A valine near the C-terminus marks this site on an AA1-like domain-containing protein from Aspergillus: its backbone is available for strand pairing, and its side chain adjoins a tryptophan and a phenylalanine. Nothing here is measured in a lab; every structure is computed, and every effect is called from a prediction.

Target: MHLSSVLAVALSAPSLTNAVLFHRNPNPALTWQVSNFTYHCSPGGCVYVFSIHGAETKNTPGFTADCLIPNSGKEEEYTQCDNEQVKAKVTPAADFIRNVKVEYSWLQGVTAEFHARGQINITLTDTYFTIPVTEVSGIA

Starting 78-residue minibinder: QEFRIDKQFSDSDAEELRRLLRRLEEEFLREPDDGGNSRLNFVVRLRRFPGIDDEVMDILRDFLEKIEKHKEEIDQDI

In silico complex, binder last:
Amino acid sequence: MHLSSVLAVALSAPSLTNAVLFHRNPNPALTWQVSNFTYHCSPGGCVYVFSIHGAETKNTPGFTADCLIPNSGKEEEYTQCDNEQVKAKVTPAADFIRNVKVEYSWLQGVTAEFHARGQINITLTDTYFTIPVTEVSGIA
Amino acid sequence: QEFRIDKQFSDSDAEELRRLLRRLEEEFLREPDDGGNSRLNFVVRLRRFPGIDDEVMDILRDFLEKIEKHKEEIDQDI
């Protein structure tokens, strides 16, 4: 029954090239690029400033935004960036580690309202990083 | 009123997602006499580690477009 299963795989991946035959090129995940990330801390807390860019894809409009996350004890609340469609929050994960969350929202034609969300943990010394988009909501 | 779908999946689940949404679409279409409820909103939330790609977005967009088309047909198909 299982004899030749290895041979079948070898024939299906004919000694030609394994990457071509078994390989499904992974579709690139949606990512957003954060640049010029800076912070300023005082005894009452920290303020974070950064720029974020999302390249246009087939299904997602491109955007840019500049975000200023004020010093507040409202860590669960998002702050709107200068672009109305973008909001972000930065919360402590450890002494020098921050969780950065971003949500980008848009309307698509007359069919749906979309929200895309990504997050990443960074060290406060990072001035550039990439956020993977790991959640999308659509309403129609 | 909302009908909520919340799904988390991995790389191998795009076809599973497509099958799930197709089944839901078919069930929605099988109840056309709910015409007064053409304002029912579907809220679909998809979570995927390590990330959302264009294939998942295509699937979600196609689903929501079909739902919107069906709602329009119900409103006009008297």
């Amino acid at each position: 029954m299982h004899l030749s299963s290895v041979l079948a795989v070898a024939l299906s991946a004919p000694s030609l090239t394994n990457a071509v035959l078994f390989h499904r090129n992974p579709n690139p995940a949606l990512t957003w690029q954060v640049s010029n990330f800076t912070y300023h801390c005082s005894p009452g807390g920290c303020v974070y400033v950064f720029s974020i860019h999302g390249a246009e894809t087939k299904n997602t409009p491109g955007f840019t935004a500049d975000c200023l996350i004020p010093n507040s004890g409202k860590e669960e609340e998002y702050t709107q960036c200068d672009n109305e469609q973008v909001k972000a929050k930065v919360t402590p994960a450890a002494d020098f580690i921050r969780n950065v969350k971003v949500e980008y929202s848009w309307l698509q034609g007359v069919t749906a309202e979309f929200h895309a969300r990504g997050q990443i943990n960074i060290t406060l010394t990072d001035t550039y990083f990439t956020i993977p988009v790991t959640e999308v909501s659509g309403i129609a | 009123q909302e009908f909520r779908i919340d799904k988390q999946f991995s790389d191998s689940d795009a076809e599973e997602l497509r099958r799930l949404l197709r089944r839901l679409e078919e069930e929605f279409l099988r109840e056309p006499d709910d015409g007064g409820n053409s304002r029912l909103n579907f809220v679909v939330r998809l979570r995927r580690f390590p990330g959302i790609d264009d294939e998942v977005m295509d699937i979600l967009r196609d689903f929501l477009e079909k739902i919107e088309k069906h709602k329009e047909e119900i409103d006009q198909d008297i």

The binder's second strand pairs with the target from Thr134 to Ala140, including that valine, Val136. A binder loop follows, then the second helix, which covers target Trp106 and Phe114. Replacements are always in the binder, and each mutant is compared with the parent sequence, the best design so far.

With arginine in place of Asn41, methionine in place of Pro50 and arginine in place of Glu68, predicted affinity rises. On the strand, Arg41 rests against target Ile139, and on the helix, Arg68 hydrogen-bonds to target Thr111, where the old residues only grazed. Loop residue Met50 makes little contact. The longer reach may help, though no replacement is isolated. This becomes the parent sequence.

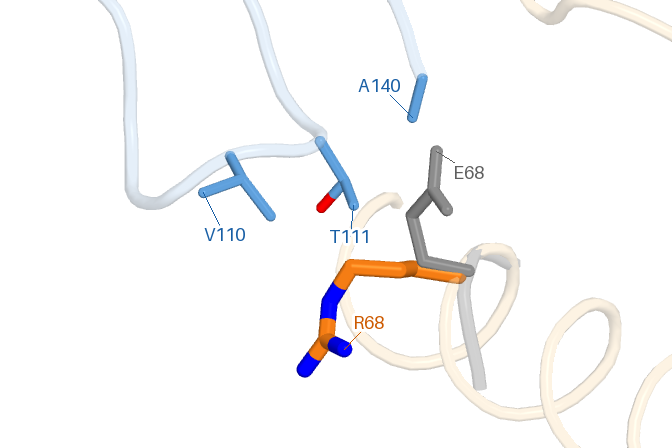
Arginine in place of Glu68 near target Val110, Thr111 and Ala140, with the old side chain gray, the new orange and target residues blue. Each close-up shows one of several predicted models, with close polar atoms joined by dashes; only those that persist from model to model count as bonds in the text.

Glutamate in place of Arg41, leucine in place of Val44, glutamine in place of Asp54 and lysine in place of Leu60 are predicted to be strongly affinity-lowering. No reliable pose emerges. The parent's Leu60 lies on the helix against target Phe114 and Val136, a nonpolar patch likely to penalize a charge.

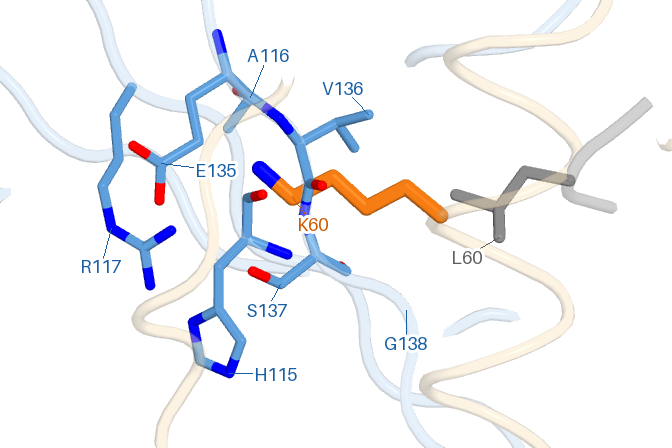
Lysine in place of Leu60, overlaid on the parent's pose near target Val136, Ser137 and Gly138.

With methionine in place of Arg48, histidine in place of Asp53, arginine in place of Leu60 and alanine in place of Arg61, the modelled interaction is greatly weakened, and placement is uncertain. Position 60 again takes a charge, and alanine cannot make Arg61's hydrogen bond to target Asn59.

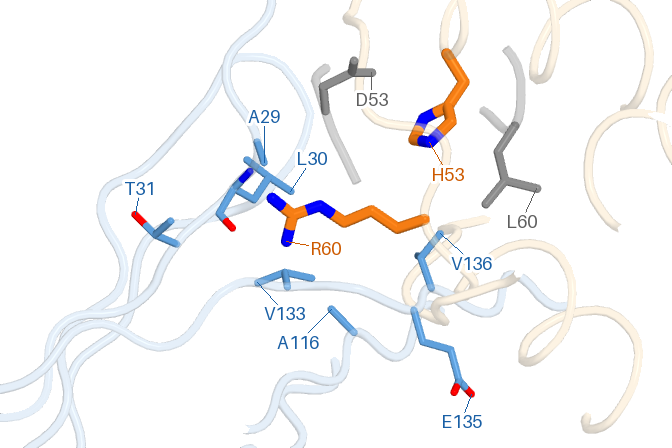
Histidine in place of Asp53 and arginine in place of Leu60, overlaid near target Ala29, Leu30 and Val136.

What glutamate in place of Asp53, serine in place of Asp54, asparagine in place of Asp58 and arginine in place of Leu60 do to predicted binding is reduce it sharply. The complex is unresolved. Besides charging position 60, this mutant neutralizes the helix aspartate that forms a salt bridge with target Lys58.

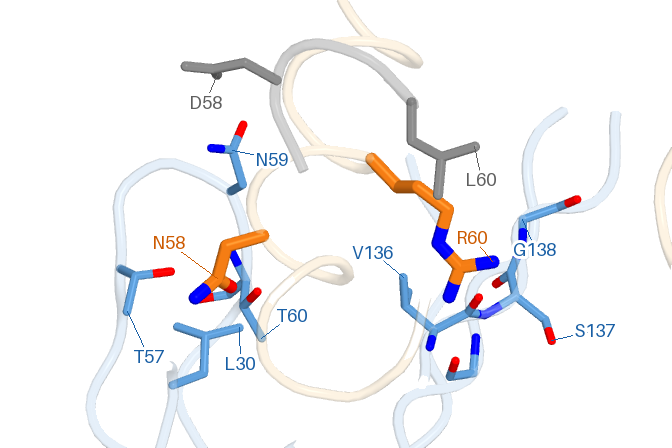
Arginine in place of Leu60 and asparagine in place of Asp58, overlaid near target Asn59 and Val136.

Carrying proline in place of Val44, glutamine in place of Glu55, asparagine in place of Asp58 and threonine in place of Lys71, the binder is expected to associate far less readily. It finds no dependable position. Val44 pairs backbones with target Gly138, and proline, lacking an amide hydrogen, probably disrupts the strand.

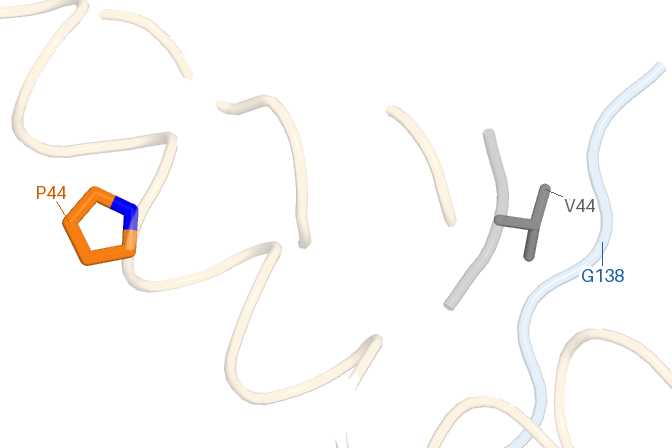
Proline in place of Val44, overlaid beside target Gly138.

The mutant with glutamate in place of Arg47, valine in place of Ile52, glutamine in place of Asp53 and arginine in place of Lys71 performs far worse in prediction, without a credible pose. Glu47 could repel target Glu135. Valine may also underfill the spot where the loop's Ile52 nestles against target Val133 through Val136.

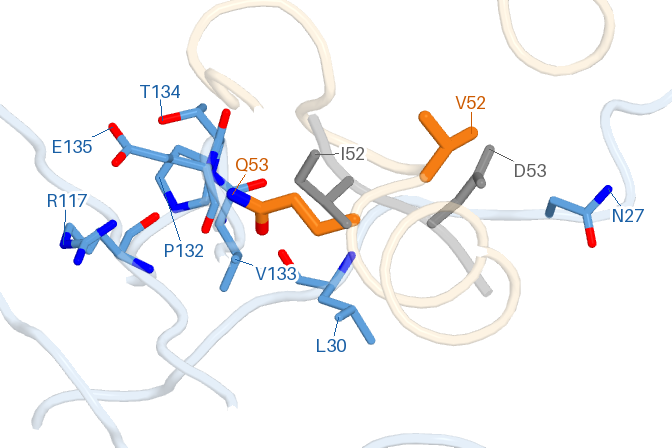
Valine in place of Ile52 and glutamine in place of Asp53, overlaid near target Asn27, Leu30 and Val133.

With tyrosine in place of both Arg45 and Leu46, alanine in place of Leu64 and asparagine in place of Arg68, computed affinity falls steeply. The pose shifts. Tyr46 keeps the strand pairing, and Tyr45 trades a salt bridge with target Glu135 for a hydrogen bond. On the helix, Ala64 still meets target Phe114 but loses Gly138 and Ala140, while binder Asp58 loses its hydrogen bond to target Asn59. Poorer helix seating may outweigh the new polar contacts.

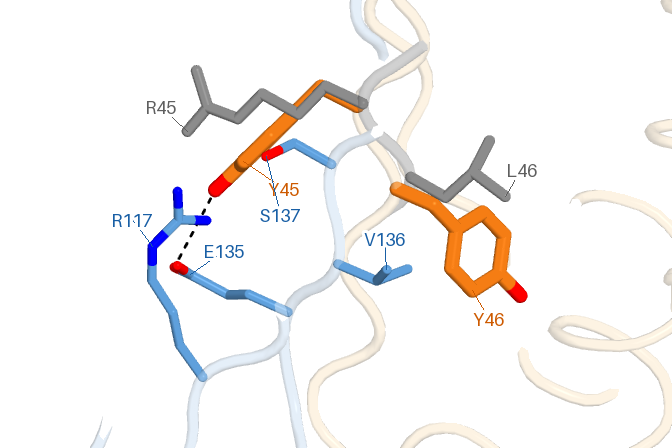
Tyrosine in place of Arg45 and Leu46 near target Glu135, Val136 and Ser137, with the old binder laid onto the new pose.

Glycine in place of Arg45, histidine in place of Arg47, glutamate in place of Asp58 and tyrosine in place of Leu64 are predicted to be severely affinity-lowering. The docking is uncertain. Glycine may loosen the strand, and tyrosine may crowd the space Leu64 fills beside target Gly138.

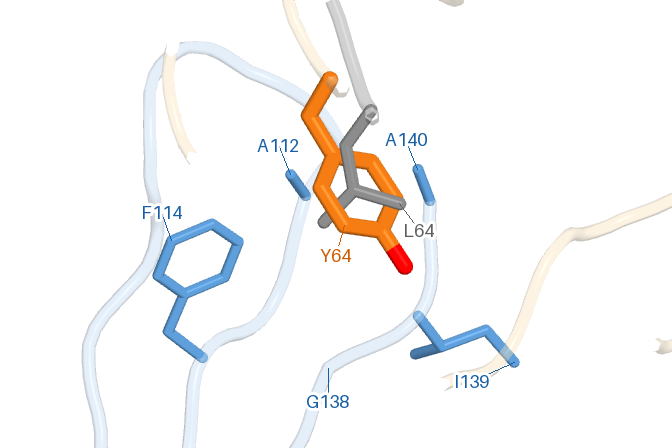
Tyrosine in place of Leu64 near target Phe114, Gly138 and Ala140.

With glutamine in place of Val43, asparagine in place of Arg45, isoleucine in place of Leu46 and glutamine in place of Arg61, the modelled interaction is strengthened. Gln43 and Ile46 keep their predecessors' contacts with target Ile139 and Val136. Asn45 gives up the salt bridge to target Glu135 but hydrogen-bonds to target Ser137, and it removes a positive charge near target Arg117. Gln61 hydrogen-bonds to target Asn59 and Gln108 and leans on target Phe114. Neutral amides, which both donate and accept hydrogen bonds, plausibly suit these surroundings, though credit is shared. This becomes the parent sequence, in which binder Arg41 also forms a salt bridge with target Glu113.

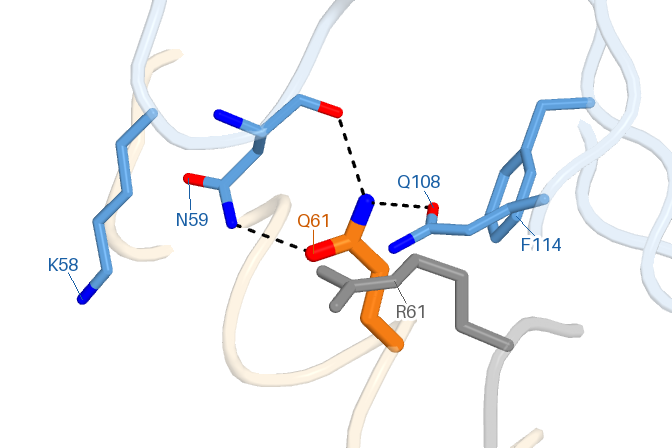
Glutamine in place of Arg61 among target Lys58, Asn59, Gln108 and Phe114.

What valine in place of Ile46, leucine in place of Arg48, methionine in place of Ile52 and alanine in place of Leu64 do to expected binding is cut it drastically. No firm pose results. Valine and alanine remove nonpolar bulk from the interface, and flexible methionine may not reproduce Ile52's fit.

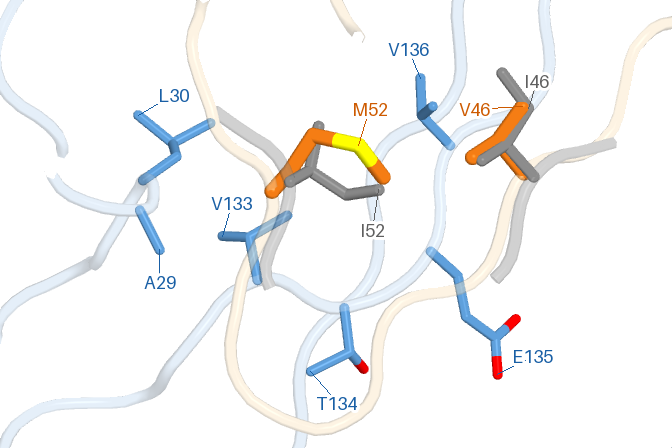
Methionine in place of Ile52 and valine in place of Ile46, overlaid near target Leu30, Val133 and Val136.

With tyrosine in place of Phe42, proline in place of Phe49, isoleucine in place of Leu60 and alanine in place of Arg68, the binder is predicted to associate less readily. Tyr42 keeps the backbone pairing with target Ala140, and positions 49 and 68 are peripheral in both parent and mutant. Ile60 holds target Phe114 but loses Val136, and binder Gln61 loses its hydrogen bond to target Gln108. Shape may therefore matter at position 60, as well as greasiness.

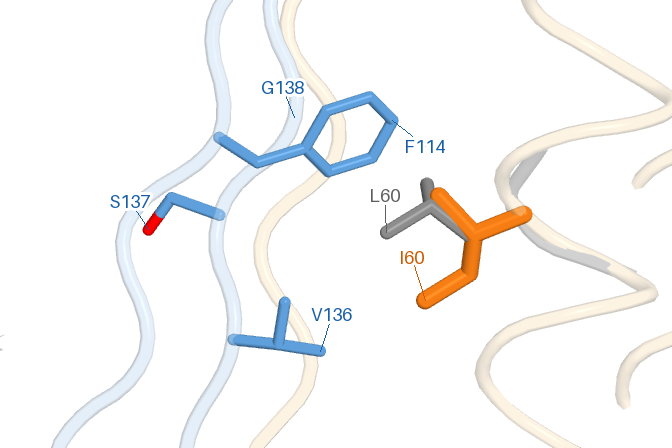
Isoleucine in place of Leu60 near target Phe114 and Val136.

The mutant with asparagine in place of Gln8, lysine in place of Arg41 and glutamate in place of Asp53 performs far worse in prediction, with no trustworthy pose. Lysine may not reproduce Arg41's hold on target Glu113 and Ile139, and Glu53 may fit poorly beside target Asn27. Still, the contacts hardly explain so large a loss from such conservative replacements.

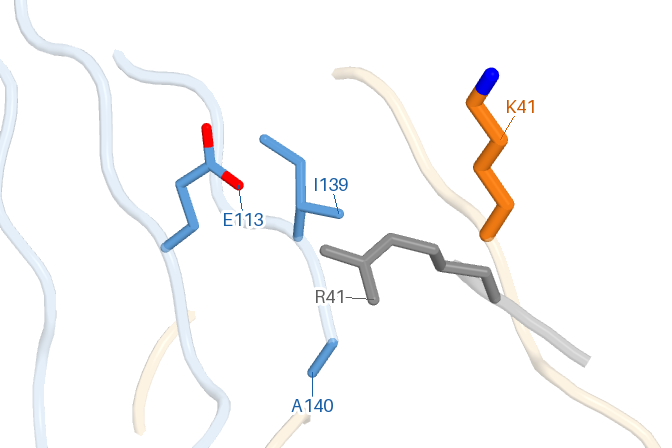
Lysine in place of Arg41, overlaid near target Glu113 and Ile139.

With leucine in place of Val44, alanine in place of Ile52, valine in place of Asp58 and phenylalanine in place of Gln61, predicted affinity drops sharply. The binder has no settled placement. Ala52 removes most of the loop's anchoring side chain, and neither Val58 nor Phe61 offers a polar group to target Asn59.

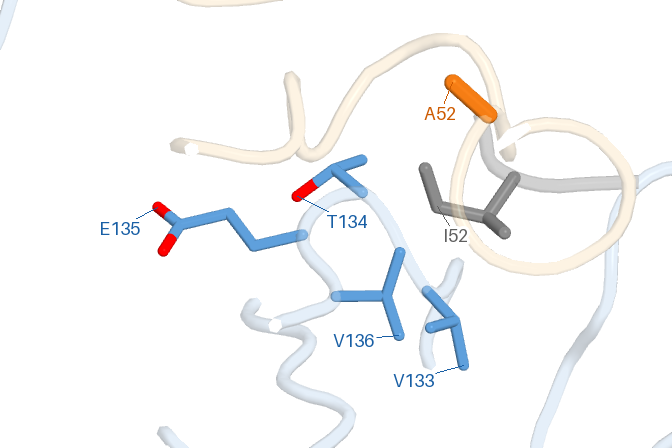
Alanine in place of Ile52, overlaid near target Val133 through Val136.

Threonine in place of Arg47, lysine in place of Phe49 and asparagine in place of Asp53 are predicted to be affinity-preserving. Thr47 still touches target Glu135, and Lys49 stays peripheral. Asn53, about the size of aspartate, keeps contact with target Asn27 and adds a hydrogen bond to its backbone. The original charges at 47 and 53 seem dispensable, but the parent sequence stays.

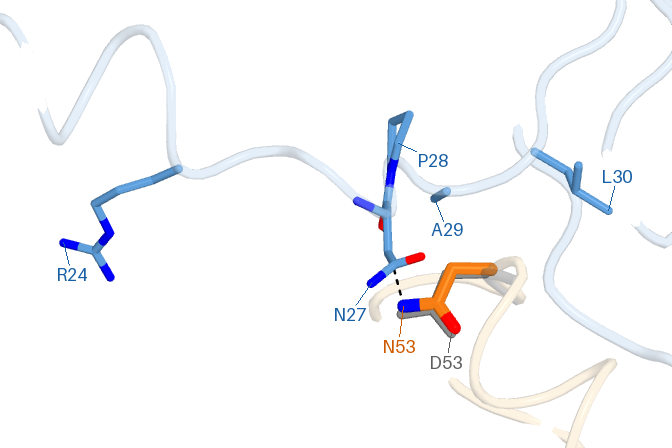
Asparagine in place of Asp53 near target Asn27, Pro28 and Ala29.

With tryptophan in place of Glu15, glutamate in place of Arg41, threonine in place of Gln43 and histidine in place of Met57, the computed interaction is much weakened and the pose is indeterminate. Glu41 could repel target Glu113. Histidine is also stiffer and more polar than the helix methionine lying against target Trp106 and Val136.

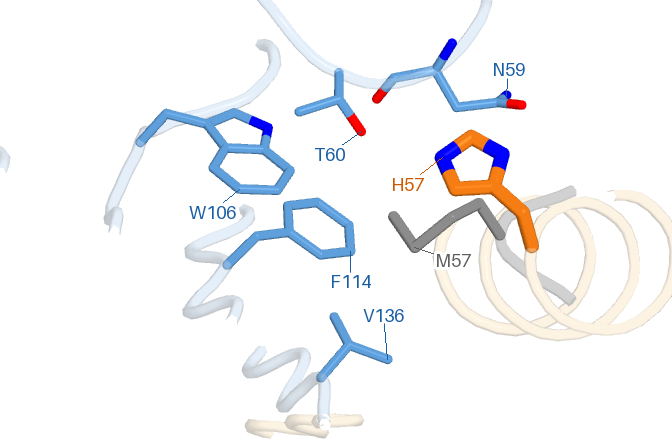
Histidine in place of Met57, overlaid near target Asn59, Trp106 and Val136.

What tyrosine in place of both Ser10 and Asp11, phenylalanine in place of Arg41 and lysine in place of Gln61 do to predicted binding is reduce it. The tyrosines make no lasting target contact. Phe41 loses target Glu113 and Ile139. Lys61 keeps most of glutamine's contacts but brings a positive charge back near target Lys58. Either interface replacement could contribute.

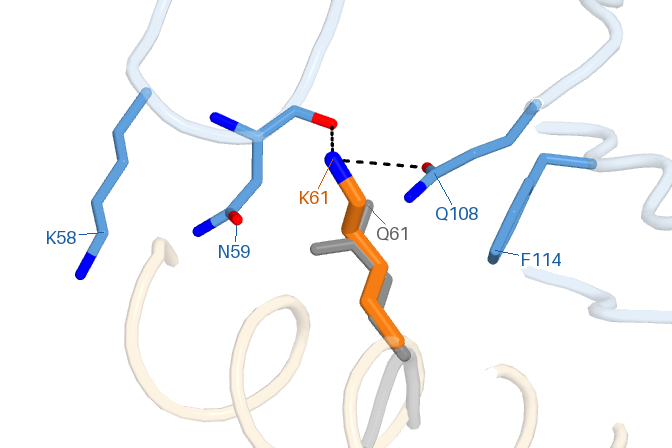
Lysine in place of Gln61 among target Lys58, Asn59, Gln108 and Phe114.

With tyrosine in place of Phe49, serine in place of Gly51 and leucine in place of Glu55, the binder is expected to associate far less readily, and no convincing complex appears. The original residues only skim the target, so contacts do not explain this. Gly51 may allow a loop conformation that positions Ile52.

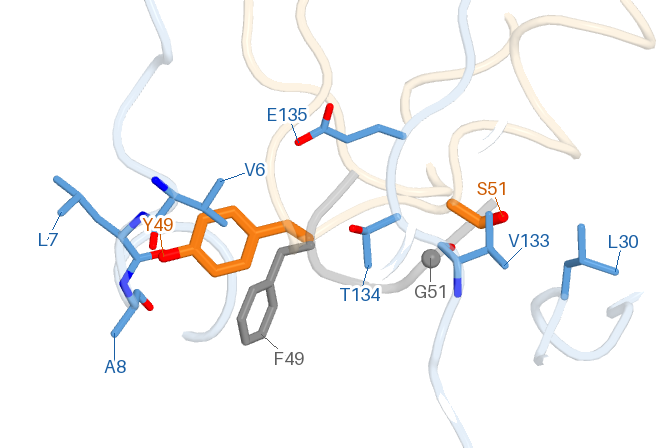
Serine in place of Gly51 and tyrosine in place of Phe49, overlaid near target Leu30, Val133 and Thr134.

The mutant with threonine in place of Gln8, proline in place of Leu40 and glutamine in place of Arg68 performs worse in prediction. Gln68 gains a hydrogen bond to target Thr111, and binder Lys71 regains one to target Ala140, so contacts do not account for the decline. Proline may distort the start of the pairing strand.

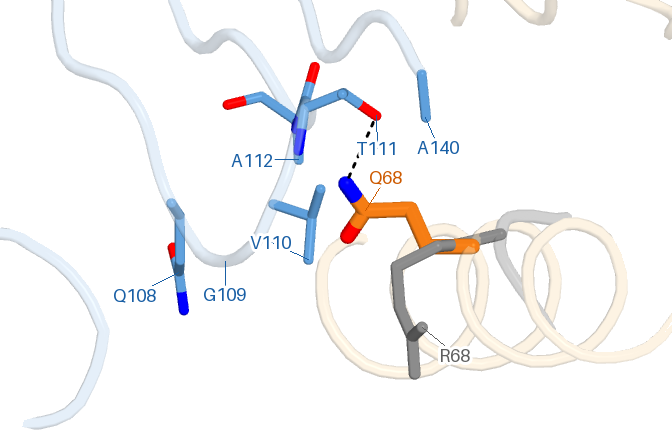
Glutamine in place of Arg68 near target Gln108, Thr111 and Ala140.

The best design overall carries Arg41, Gln43, Asn45, Ile46, Met50, Gln61 and Arg68. It is predicted to bind far better than the start, with a confidently modelled interface.

Final sequence: QEFRIDKQFSDSDAEELRRLLRRLEEEFLREPDDGGNSRLRFQVNIRRFMGIDDEVMDILQDFLEKIRKHKEEIDQDI

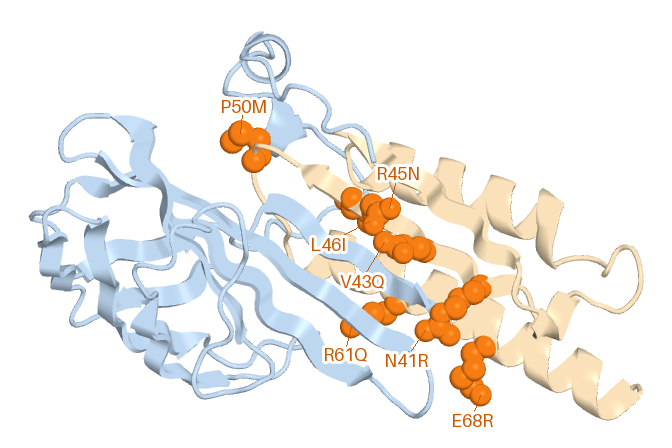
The final complex, with the target pale blue, the binder pale orange and side chains that differ from the start as orange spheres.

Because replacements come in groups, each preference is an inference. The predictions favor a strand whose positions 42, 44, 46 and 48 pair with target Ala140, Gly138, Val136 and Thr134. They favor nonpolar Ile46, Ile52, Met57, Leu60 and Leu64 around target Val136, Phe114 and Trp106. At the edges, they favor Arg41 facing target Glu113, Asp58 facing target Lys58, neutral amides at 45 and 61, and aspartate or asparagine at 53. They disfavor a charge at 60, glutamate at 41, proline in the pairing strand, resizing Ile52 or Leu64, and probably replacing Gly51.